Engineer: The target is the putative glutamine amidotransferase YLR126C from Saccharomycetaceae: MTVKKIAILYTDEDNEWSKPWGNFVDMAIKLLEQTRKLECIAEDVEYEVFHVQKNVFPQLSDLQKDEYLGIYITGSKYDSFDNEIEWIMKLRSFLNEMLTSKTEYPPVAGICFGHQVIAAALGSSVGRNPKGFEGGVVSLKLNSVGQKLFGAQELNLSEVHSDCVFDVPEGYQNWASSEKCQNQGFYRQNRVLTFQGHPEFNSDVAQKGLLKSQDKLTLEEFNRYERQCQELDNNGIQAARNIWRLFLQKI

The starting minibinder is: YVGRITAAEFDEYEELLAAAEERGFDDFFDDDDDDDDDRRRRLEELLELLGLSLEEFVRLRRRRQ

The two are predicted to dock like this:
């Protein structure tokens, strides 16, 4: 089979503040395609978009490794630990079955909500960050795992979140932290790579996310985040290189 | 419903979107020309595959300005 698939699990709906730049699916495909071209990745790809928020999920039987390169889980305005919304509970059950099975399923990349929901599905503690909202463009400190993965000491990612993963799932490794968020991502070789930040956000989207969340910050915090958002570039392509390497079984 | 878009179709979408933004959405969606009508319809099809409505997308893009 010459055409491979990427399953995008769309976990959100219209966001007035970000939708002028497209929805999170548009942003994800744009990032992945820009990166595929820059990295000269020869794989011929079709993107399949599953609106999980409307209870549209891929069938586990269809997720054969040879048909799919990987699964990409978008961000969301919803809480990954919600116990009242049916599609969120179903998503956690789906991920638990897929990630704990002896069956080989495609690798999974999780972004923001996607990072959190993978952790929640695996039994990790996820909740509202007592340190508050993190926004703008944040320089992440990479630990030894992250430095090996990304070949760098730091990685800049757009952030817009109040929830965080408190502990890494058993069998996974944390790869980065920030001042407000100890777990900026976790990793399991050839299976999972997650990002609390948004590699798919451009500078304008990052700034809008910060501005719409201004009331969640002290004036000092807001001014600092605003300066960082203007001074730092999102390293989205660098992040997506590793998403592609995960999908190609090379990380 | 499962949306399906190939890499080539996404390239086409990006080109049509860029043309619409450069020309101005009001001018791009003028249907005085059959070629422009075909491009408008194609952009609508591609937006639907991505889960976006054309009318709302255009309205939100105008507010961005």
């Amino acid at each position: 089979m010459t055409v491979k698939k990427i399953a995008i699990l769309y976990t959100d709906e219209d966001n007035e503040w970000s939708k002028p730049w497209g929805n999170f699916v548009d942003m994800a495909i744009k990032l992945l395609e820009q990166t595929r071209k820059l990295e000269c990745i020869a794989e011929d790809v079709e993107y399949e978009v599953f609106h999980v928020q409307k209870n549209v999920f891929p069938q586990l039987s269809d997720l054969q490794k040879d048909e799919y390169l990987g699964i990409y889980i978008t961000g969301s305005k919803y809480d990954s630990f919600d116990n009242e919304i049916e599609w969120i509970m179903k998503l956690r059950s789906f991920l638990n079955e897929m990630l704990t099975s002896k069956t080989e399923y495609p690798p999974v990349a999780g972004i923001c909500f996607g990072h959190q929901v993978i952790a929640a599905a695996l039994g990790s503690s996820v909740g509202r960050n007592p340190k508050g909202f993190e926004g703008g463009v944040v320089s992440l400190k990479l630990n030894s795992v992250g430095q090996k993965l990304f070949g760098a000491q730091e990685l800049n990612l757009s952030e817009v979140h109040s929830d965080c993963v408190f502990d890494v799932p058993e069998g996974y490794q944390n790869w980065a932290s920030s001042e407000k968020c100890q777990n900026q991502g976790f990793y399991r070789q050839n299976r999972v790579l997650t990002f609390q930040g948004h590699p798919e956000f451009n500078s304008d989207v990052a700034q809008k996310g910060l501005l719409k969340s201004q009331d969640k910050l002290t004036l000092e915090e807001f001014n600092r985040y605003e300066r960082q958002c203007q001074e730092l570039d999102n390293n989205g392509i660098q992040a997506a290189r590793n998403i592609w390497r995960l999908f190609l079984q090379k990380i | 419903y499962v949306g399906r878009i190939t890499a080539a179709e996404f390239d086409e979408y990006e080109e049509l979107l860029a043309a619409a933004e450069e020309r101005g959405f009001d001018d791009f969606f003028d249907d005085d020309d059959d070629d422009d009508d075909d491009r408008r319809r194609r952009l609508e099809e591609l937006l639907e595959l991505l889960g976006l409505s054309l009318e709302e997308f255009v309205r939100l893009r105008r507010r961005r300005q």

Analyst: All structures and binding effects here are computed, and none has been measured.

Engineer: The first mutant has threonine in place of Val2, a loop residue against target Phe50, and tyrosine in place of Phe10, which rests on target Ile29 and Lys30 from helix 1. Stronger or weaker?

Analyst: Neither; predicted binding is about equal, so the starting design remains the current lead. Both positions keep their packing, and the tyrosine adds hydrogen bonding to target Asp26 without evident benefit.

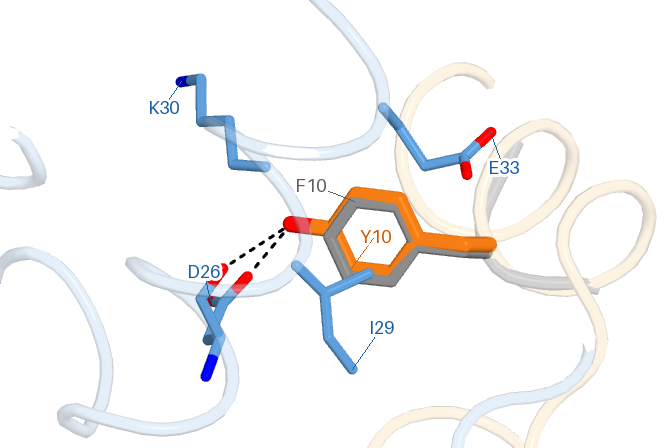
Tyrosine in place of Phe10, with the old side chain gray, the new one orange, and target Asp26, Ile29, Lys30 and Glu33 blue. Throughout, dashed lines are the polar contacts of just the one model drawn; only those that persist from model to model count as bonds in the text.

Engineer: Binder Thr6, in the strand, grazes target Val45 and Glu46. How does phenylalanine in its place change affinity?

Analyst: It is predicted to lower it sharply. No reliable bound arrangement emerges. Threonine's branched side chain may be supporting the strand's shape.

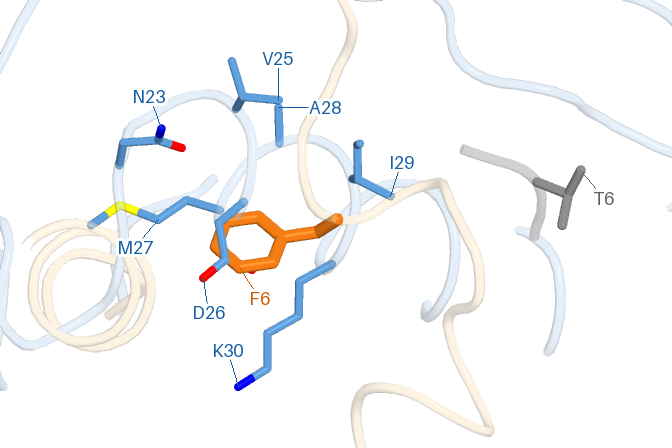
Phenylalanine in place of Thr6, overlaid on the earlier pose, with target residues including Asp26, Ile29 and Lys30.

Engineer: What would you expect from tyrosine in place of Phe10 plus isoleucine in place of Arg61? That helix 4 arginine lies against target Pro20 and hydrogen-bonds to its backbone.

Analyst: Expect much weaker binding, with no dependable placement. Since the tyrosine is tolerated in the earlier pair, suspicion falls on isoleucine, whose side chain cannot hydrogen-bond.

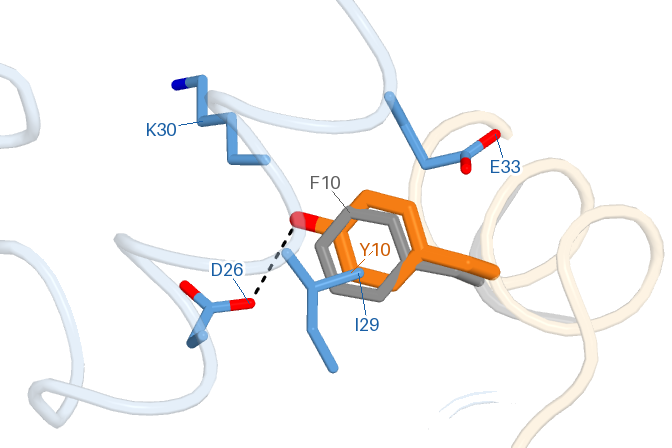
Tyrosine in place of Phe10, with target Asp26, Ile29, Lys30 and Glu33.

Engineer: Take leucine in place of Tyr1, which brushes target Val49, His51 and Val56 from the binder's tip. Stronger or weaker?

Analyst: Stronger, by prediction, and this becomes the current lead. Leucine settles against target Val56, plausibly a better hydrophobic fit, and binder Phe57 now meets target Gly22.

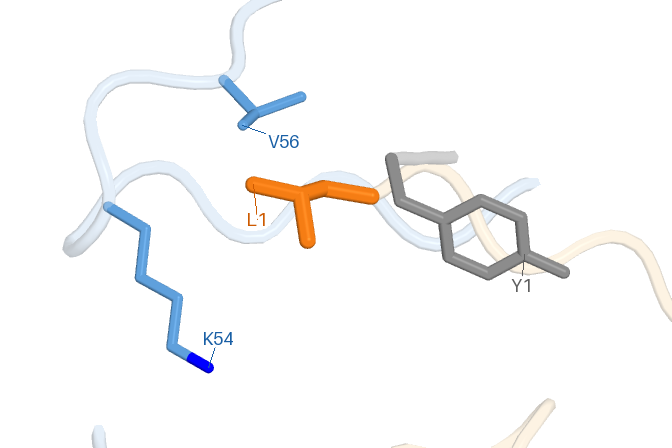
Leucine in place of Tyr1, with target Lys54 and Val56.

Engineer: How does tyrosine in place of Phe10, over target Ile29 and Lys30, change affinity by itself?

Analyst: The prediction leaves it about unchanged, so phenylalanine stays. Packing persists and the hydroxyl bonds to target Asp26, perhaps only repaying the cost of shedding water.

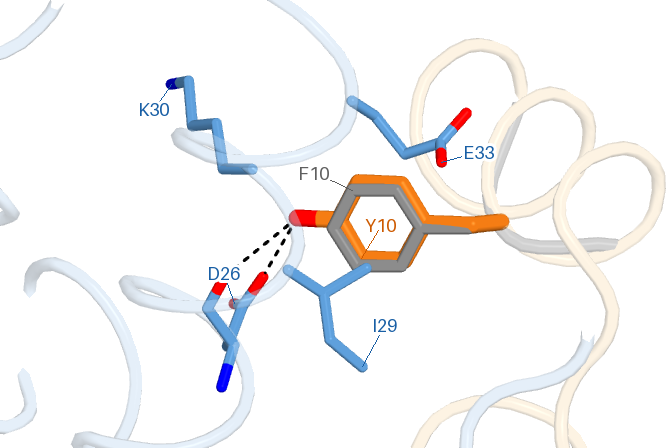
Tyrosine in place of Phe10, beside target Asp26, Ile29, Lys30 and Glu33.

Engineer: What would you expect from proline in place of Val2, against target Phe50?

Analyst: Expect weaker binding. Proline still meets Phe50, so the local contacts don't explain the decline.

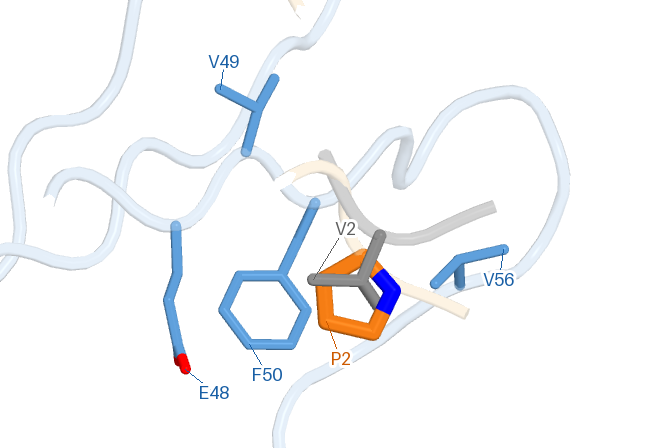
Proline in place of Val2, with target Glu48, Val49, Phe50 and Val56.

Engineer: Consider tyrosine in place of that same Val2, with tryptophan in place of Ile5, whose strand backbone pairs with target Tyr47. Stronger or weaker?

Analyst: Much weaker in the prediction, which finds no trustworthy docking. Added bulk may disrupt strand pairing, though either change could be responsible.

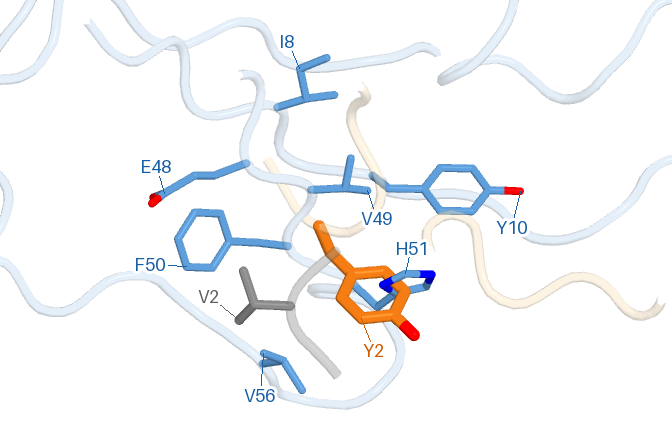
Tyrosine in place of Val2, overlaid on the earlier pose, with target residues including Glu48, Phe50 and His51.

Engineer: How does phenylalanine in place of Arg61, the hydrogen-bond partner of target Pro20, change affinity?

Analyst: Modelled affinity falls. The ring only skims Pro20, and losing the bond to its backbone is the likely cost.

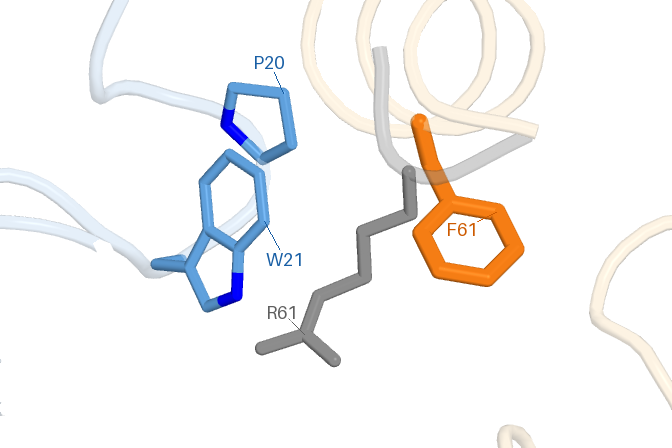
Phenylalanine in place of Arg61, with target Pro20 and Trp21.

Engineer: What would you expect from aspartate in place of Glu14 and alanine in place of Leu49? In helix 1, Glu14 forms a salt bridge with target Lys30; in helix 3, Leu49 grazes target Val49.

Analyst: Expect roughly unchanged binding, so neither is kept. Alanine remains peripheral, and the shorter aspartate loses the bridge, suggesting that it contributes little.

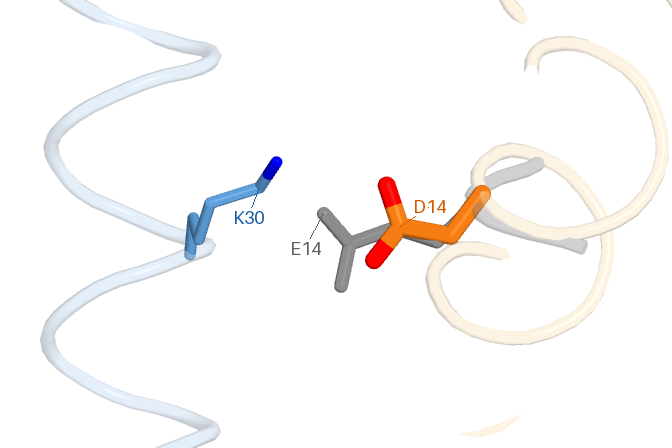
Aspartate in place of Glu14, with target Lys30.

Engineer: Now take tryptophan in place of Ile5, paired with target Tyr47, and isoleucine in place of Arg64, in the tail against target Pro20 and Trp21. Stronger or weaker?

Analyst: Far weaker, as computed, and the binding mode is uncertain. Both mutants containing this tryptophan fare badly, but neither isolates it.

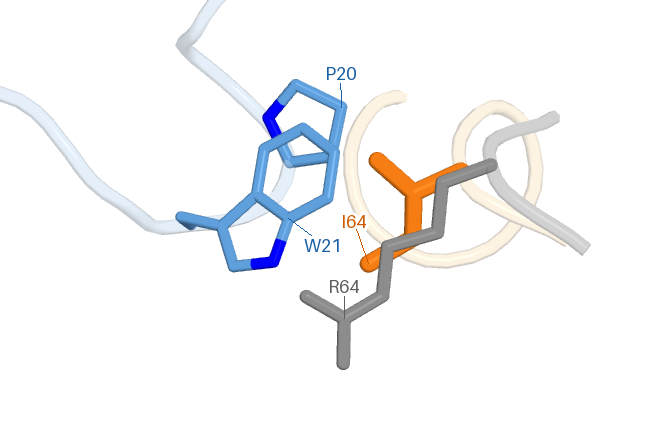
Isoleucine in place of Arg64, overlaid on the earlier pose, with target Pro20 and Trp21.

Engineer: How does affinity respond to alanine in place of both that Arg64 and Gly51, a loop residue lightly touching target Asn23 and His51?

Analyst: It is predicted to drop steeply. Ala64 retains target Pro20 but loses Trp21, while Ala51 brushes only His51. Lost packing, a loop that needs glycine's flexibility, or both could explain it.

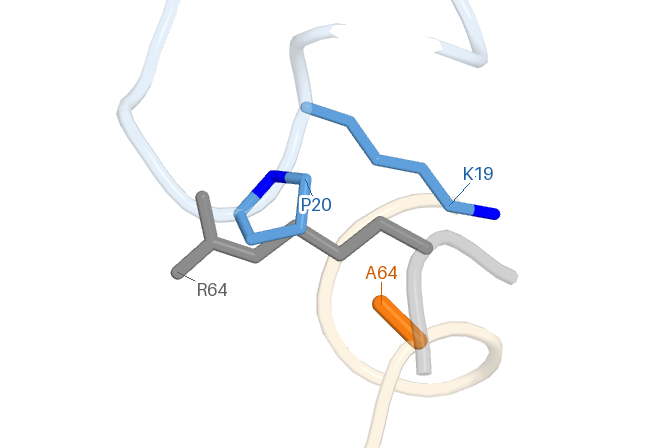
Alanine in place of Arg64, with the old binder overlaid on the new pose beside target Lys19 and Pro20.

Engineer: What would you expect from methionine in place of Leu52 and alanine in place of Leu60? Loop residue Leu52 covers target Lys19, Gly22 and Asn23; Leu60, in helix 4, meets target Lys19 and Pro20.

Analyst: Expect stronger binding; both changes join the current lead. Methionine lies across target Gly22, Asn23 and Asp26, while alanine keeps Lys19. The longer, flexible methionine may follow this surface better, but the two effects can't be separated.

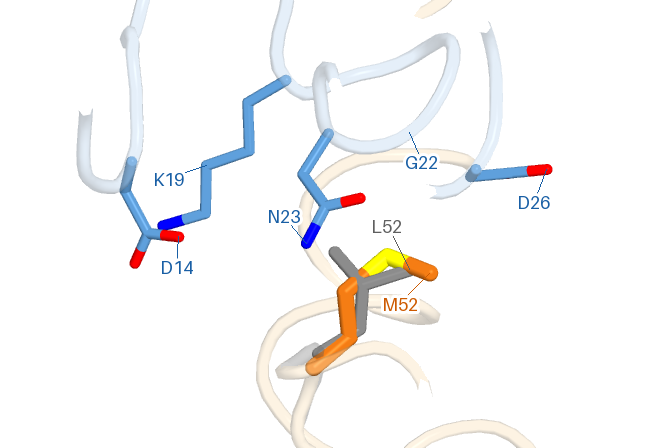
Methionine in place of Leu52, with target Asp14, Lys19, Gly22, Asn23 and Asp26.

Engineer: Consider tyrosine in place of Leu50, in helix 3, whose backbone hydrogen-bonds to target Asn23. Stronger or weaker?

Analyst: Much weaker, by prediction. Tyrosine keeps that bond and presses against target Asn23, Val25 and Asp26, but binder Met52 loses its packing. The ring seems to compete for the same patch.

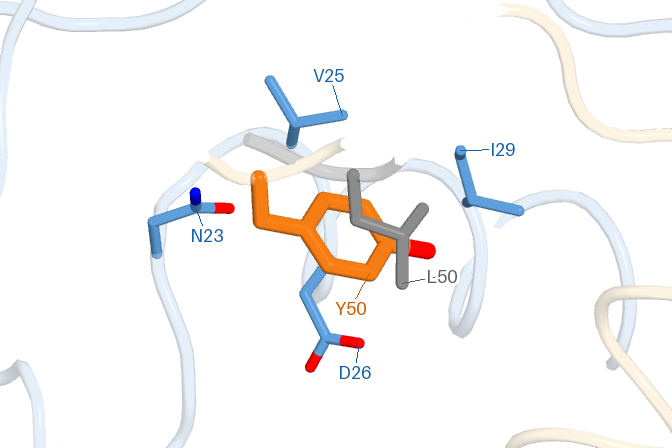
Tyrosine in place of Leu50, with target Asn23, Val25, Asp26 and Ile29.

Engineer: How does lysine in place of Thr6, at the edge of target Val45 and Glu46, change affinity?

Analyst: Computed affinity falls sharply, with no convincing complex despite the nearby negative charge. As with phenylalanine, losing a strand-favoring threonine may be the trouble.

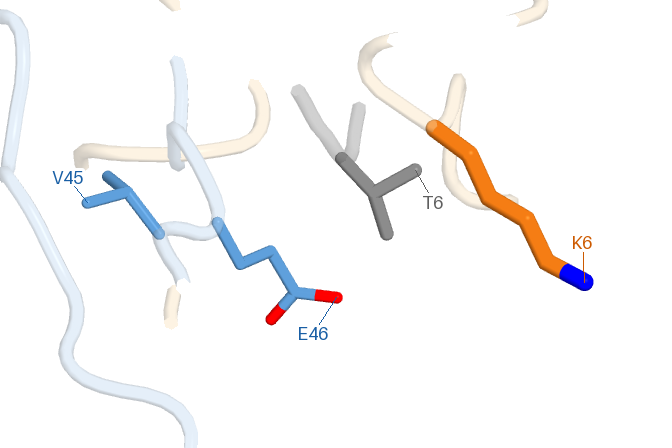
Lysine in place of Thr6, overlaid on the earlier pose, with target Val45 and Glu46.

Engineer: What would you expect from glutamate in place of Leu1 and proline in place of Val2? In the current lead, Leu1 only skims target Val49, His51 and Val56, while Val2 rests on target Glu48 and Phe50.

Analyst: Expect about the same binding, so neither carries forward. Glutamate grazes Val56 and proline keeps valine's partners. The contacts don't reveal why proline is tolerated this time.

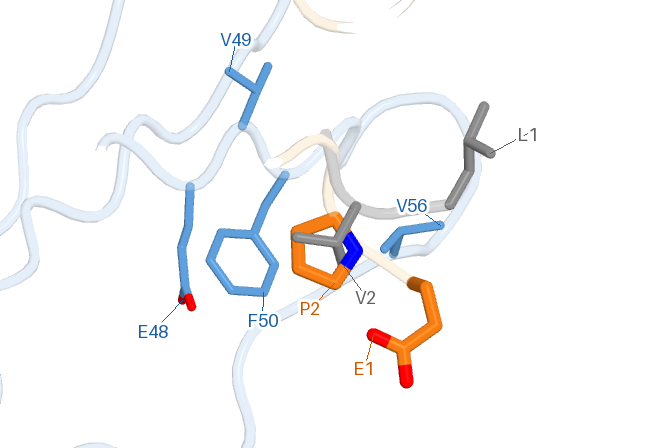
Glutamate in place of Leu1 and proline in place of Val2, with target Glu48, Val49, Phe50 and Val56.

Engineer: Take glutamate in place of Arg61, still bonded to target Pro20's backbone. Stronger or weaker?

Analyst: Weaker, as modelled. That bond disappears, as does binder Glu56's salt bridge to target Lys19. Like isoleucine and phenylalanine, glutamate lacks the side-chain hydrogen-bond donor this position appears to need.

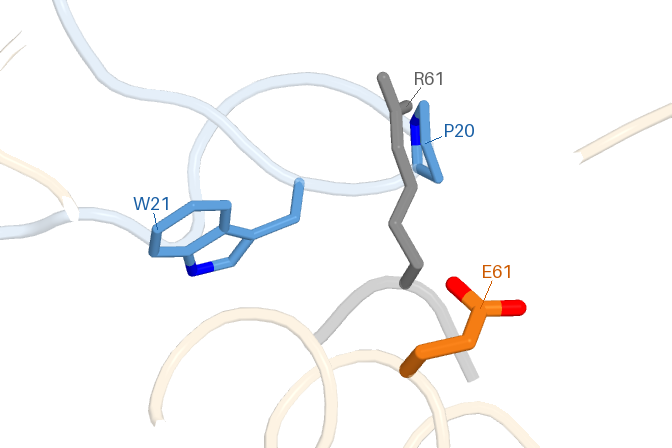
Glutamate in place of Arg61, with target Pro20 and Trp21.

Engineer: How does affinity change with alanine in place of Phe10 and phenylalanine in place of Tyr13? From helix 1, Phe10 covers target Ile29 and Lys30, while Tyr13 leans on and hydrogen-bonds to target Asp26.

Analyst: A large drop is predicted, and the binder has no reliable placement. The pair removes a packing ring and a bonding hydroxyl, and either loss could matter.

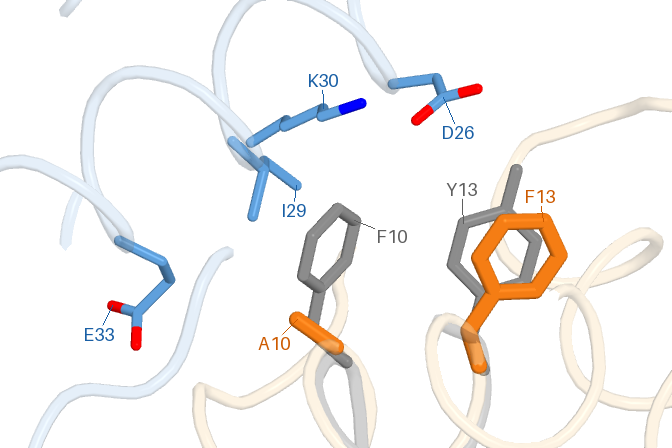
Alanine in place of Phe10 and phenylalanine in place of Tyr13, overlaid on the earlier pose, with target Asp26, Ile29, Lys30 and Glu33.

Engineer: Which design comes out best?

Analyst: The one with leucine in place of Tyr1, methionine in place of Leu52 and alanine in place of Leu60. Its predicted binding is far better than the start's, with a confidently modelled interface: LVGRITAAEFDEYEELLAAAEERGFDDFFDDDDDDDDDRRRRLEELLELLGMSLEEFVRARRRRQ

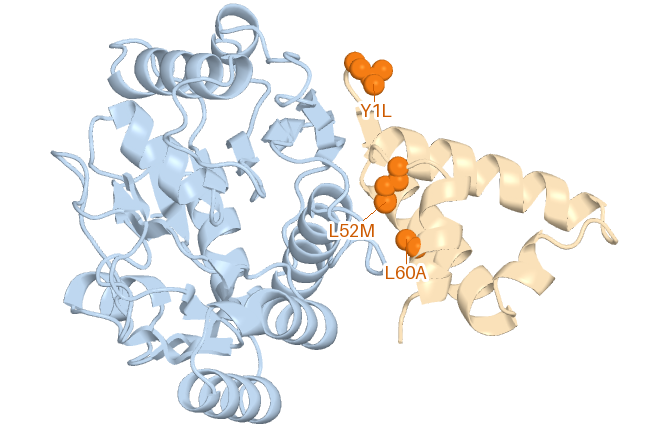
The final complex, with the target pale blue, the binder pale orange and the changed side chains as orange spheres.

Engineer: What does this target want from a binder?

Analyst: The predictions favor backbone pairing of binder Gly3, Ile5 and Ala7 with target Val49, Tyr47 and Val45, along with leucine at binder position 1 and branched side chains at 5 and 6. Helix 1 does best keeping an aromatic at 10, over target Ile29 and Lys30, together with Tyr13 against target Asp26.

Along the target stretch from Lys19 to Asp26, they favor flexible Met52 paired with small Ala60, a hydrogen-bond donor such as Arg61, and retaining Gly51 with the long Arg64. Binder Arg4, Asp11, Glu56 and Arg63 form salt bridges to target Glu48, Lys37, Lys19 and Glu16, though no mutant changes them.

They argue against phenylalanine or lysine at binder position 6, tyrosine at 50, hydrophobic or acidic residues at 61, and possibly tryptophan at 5.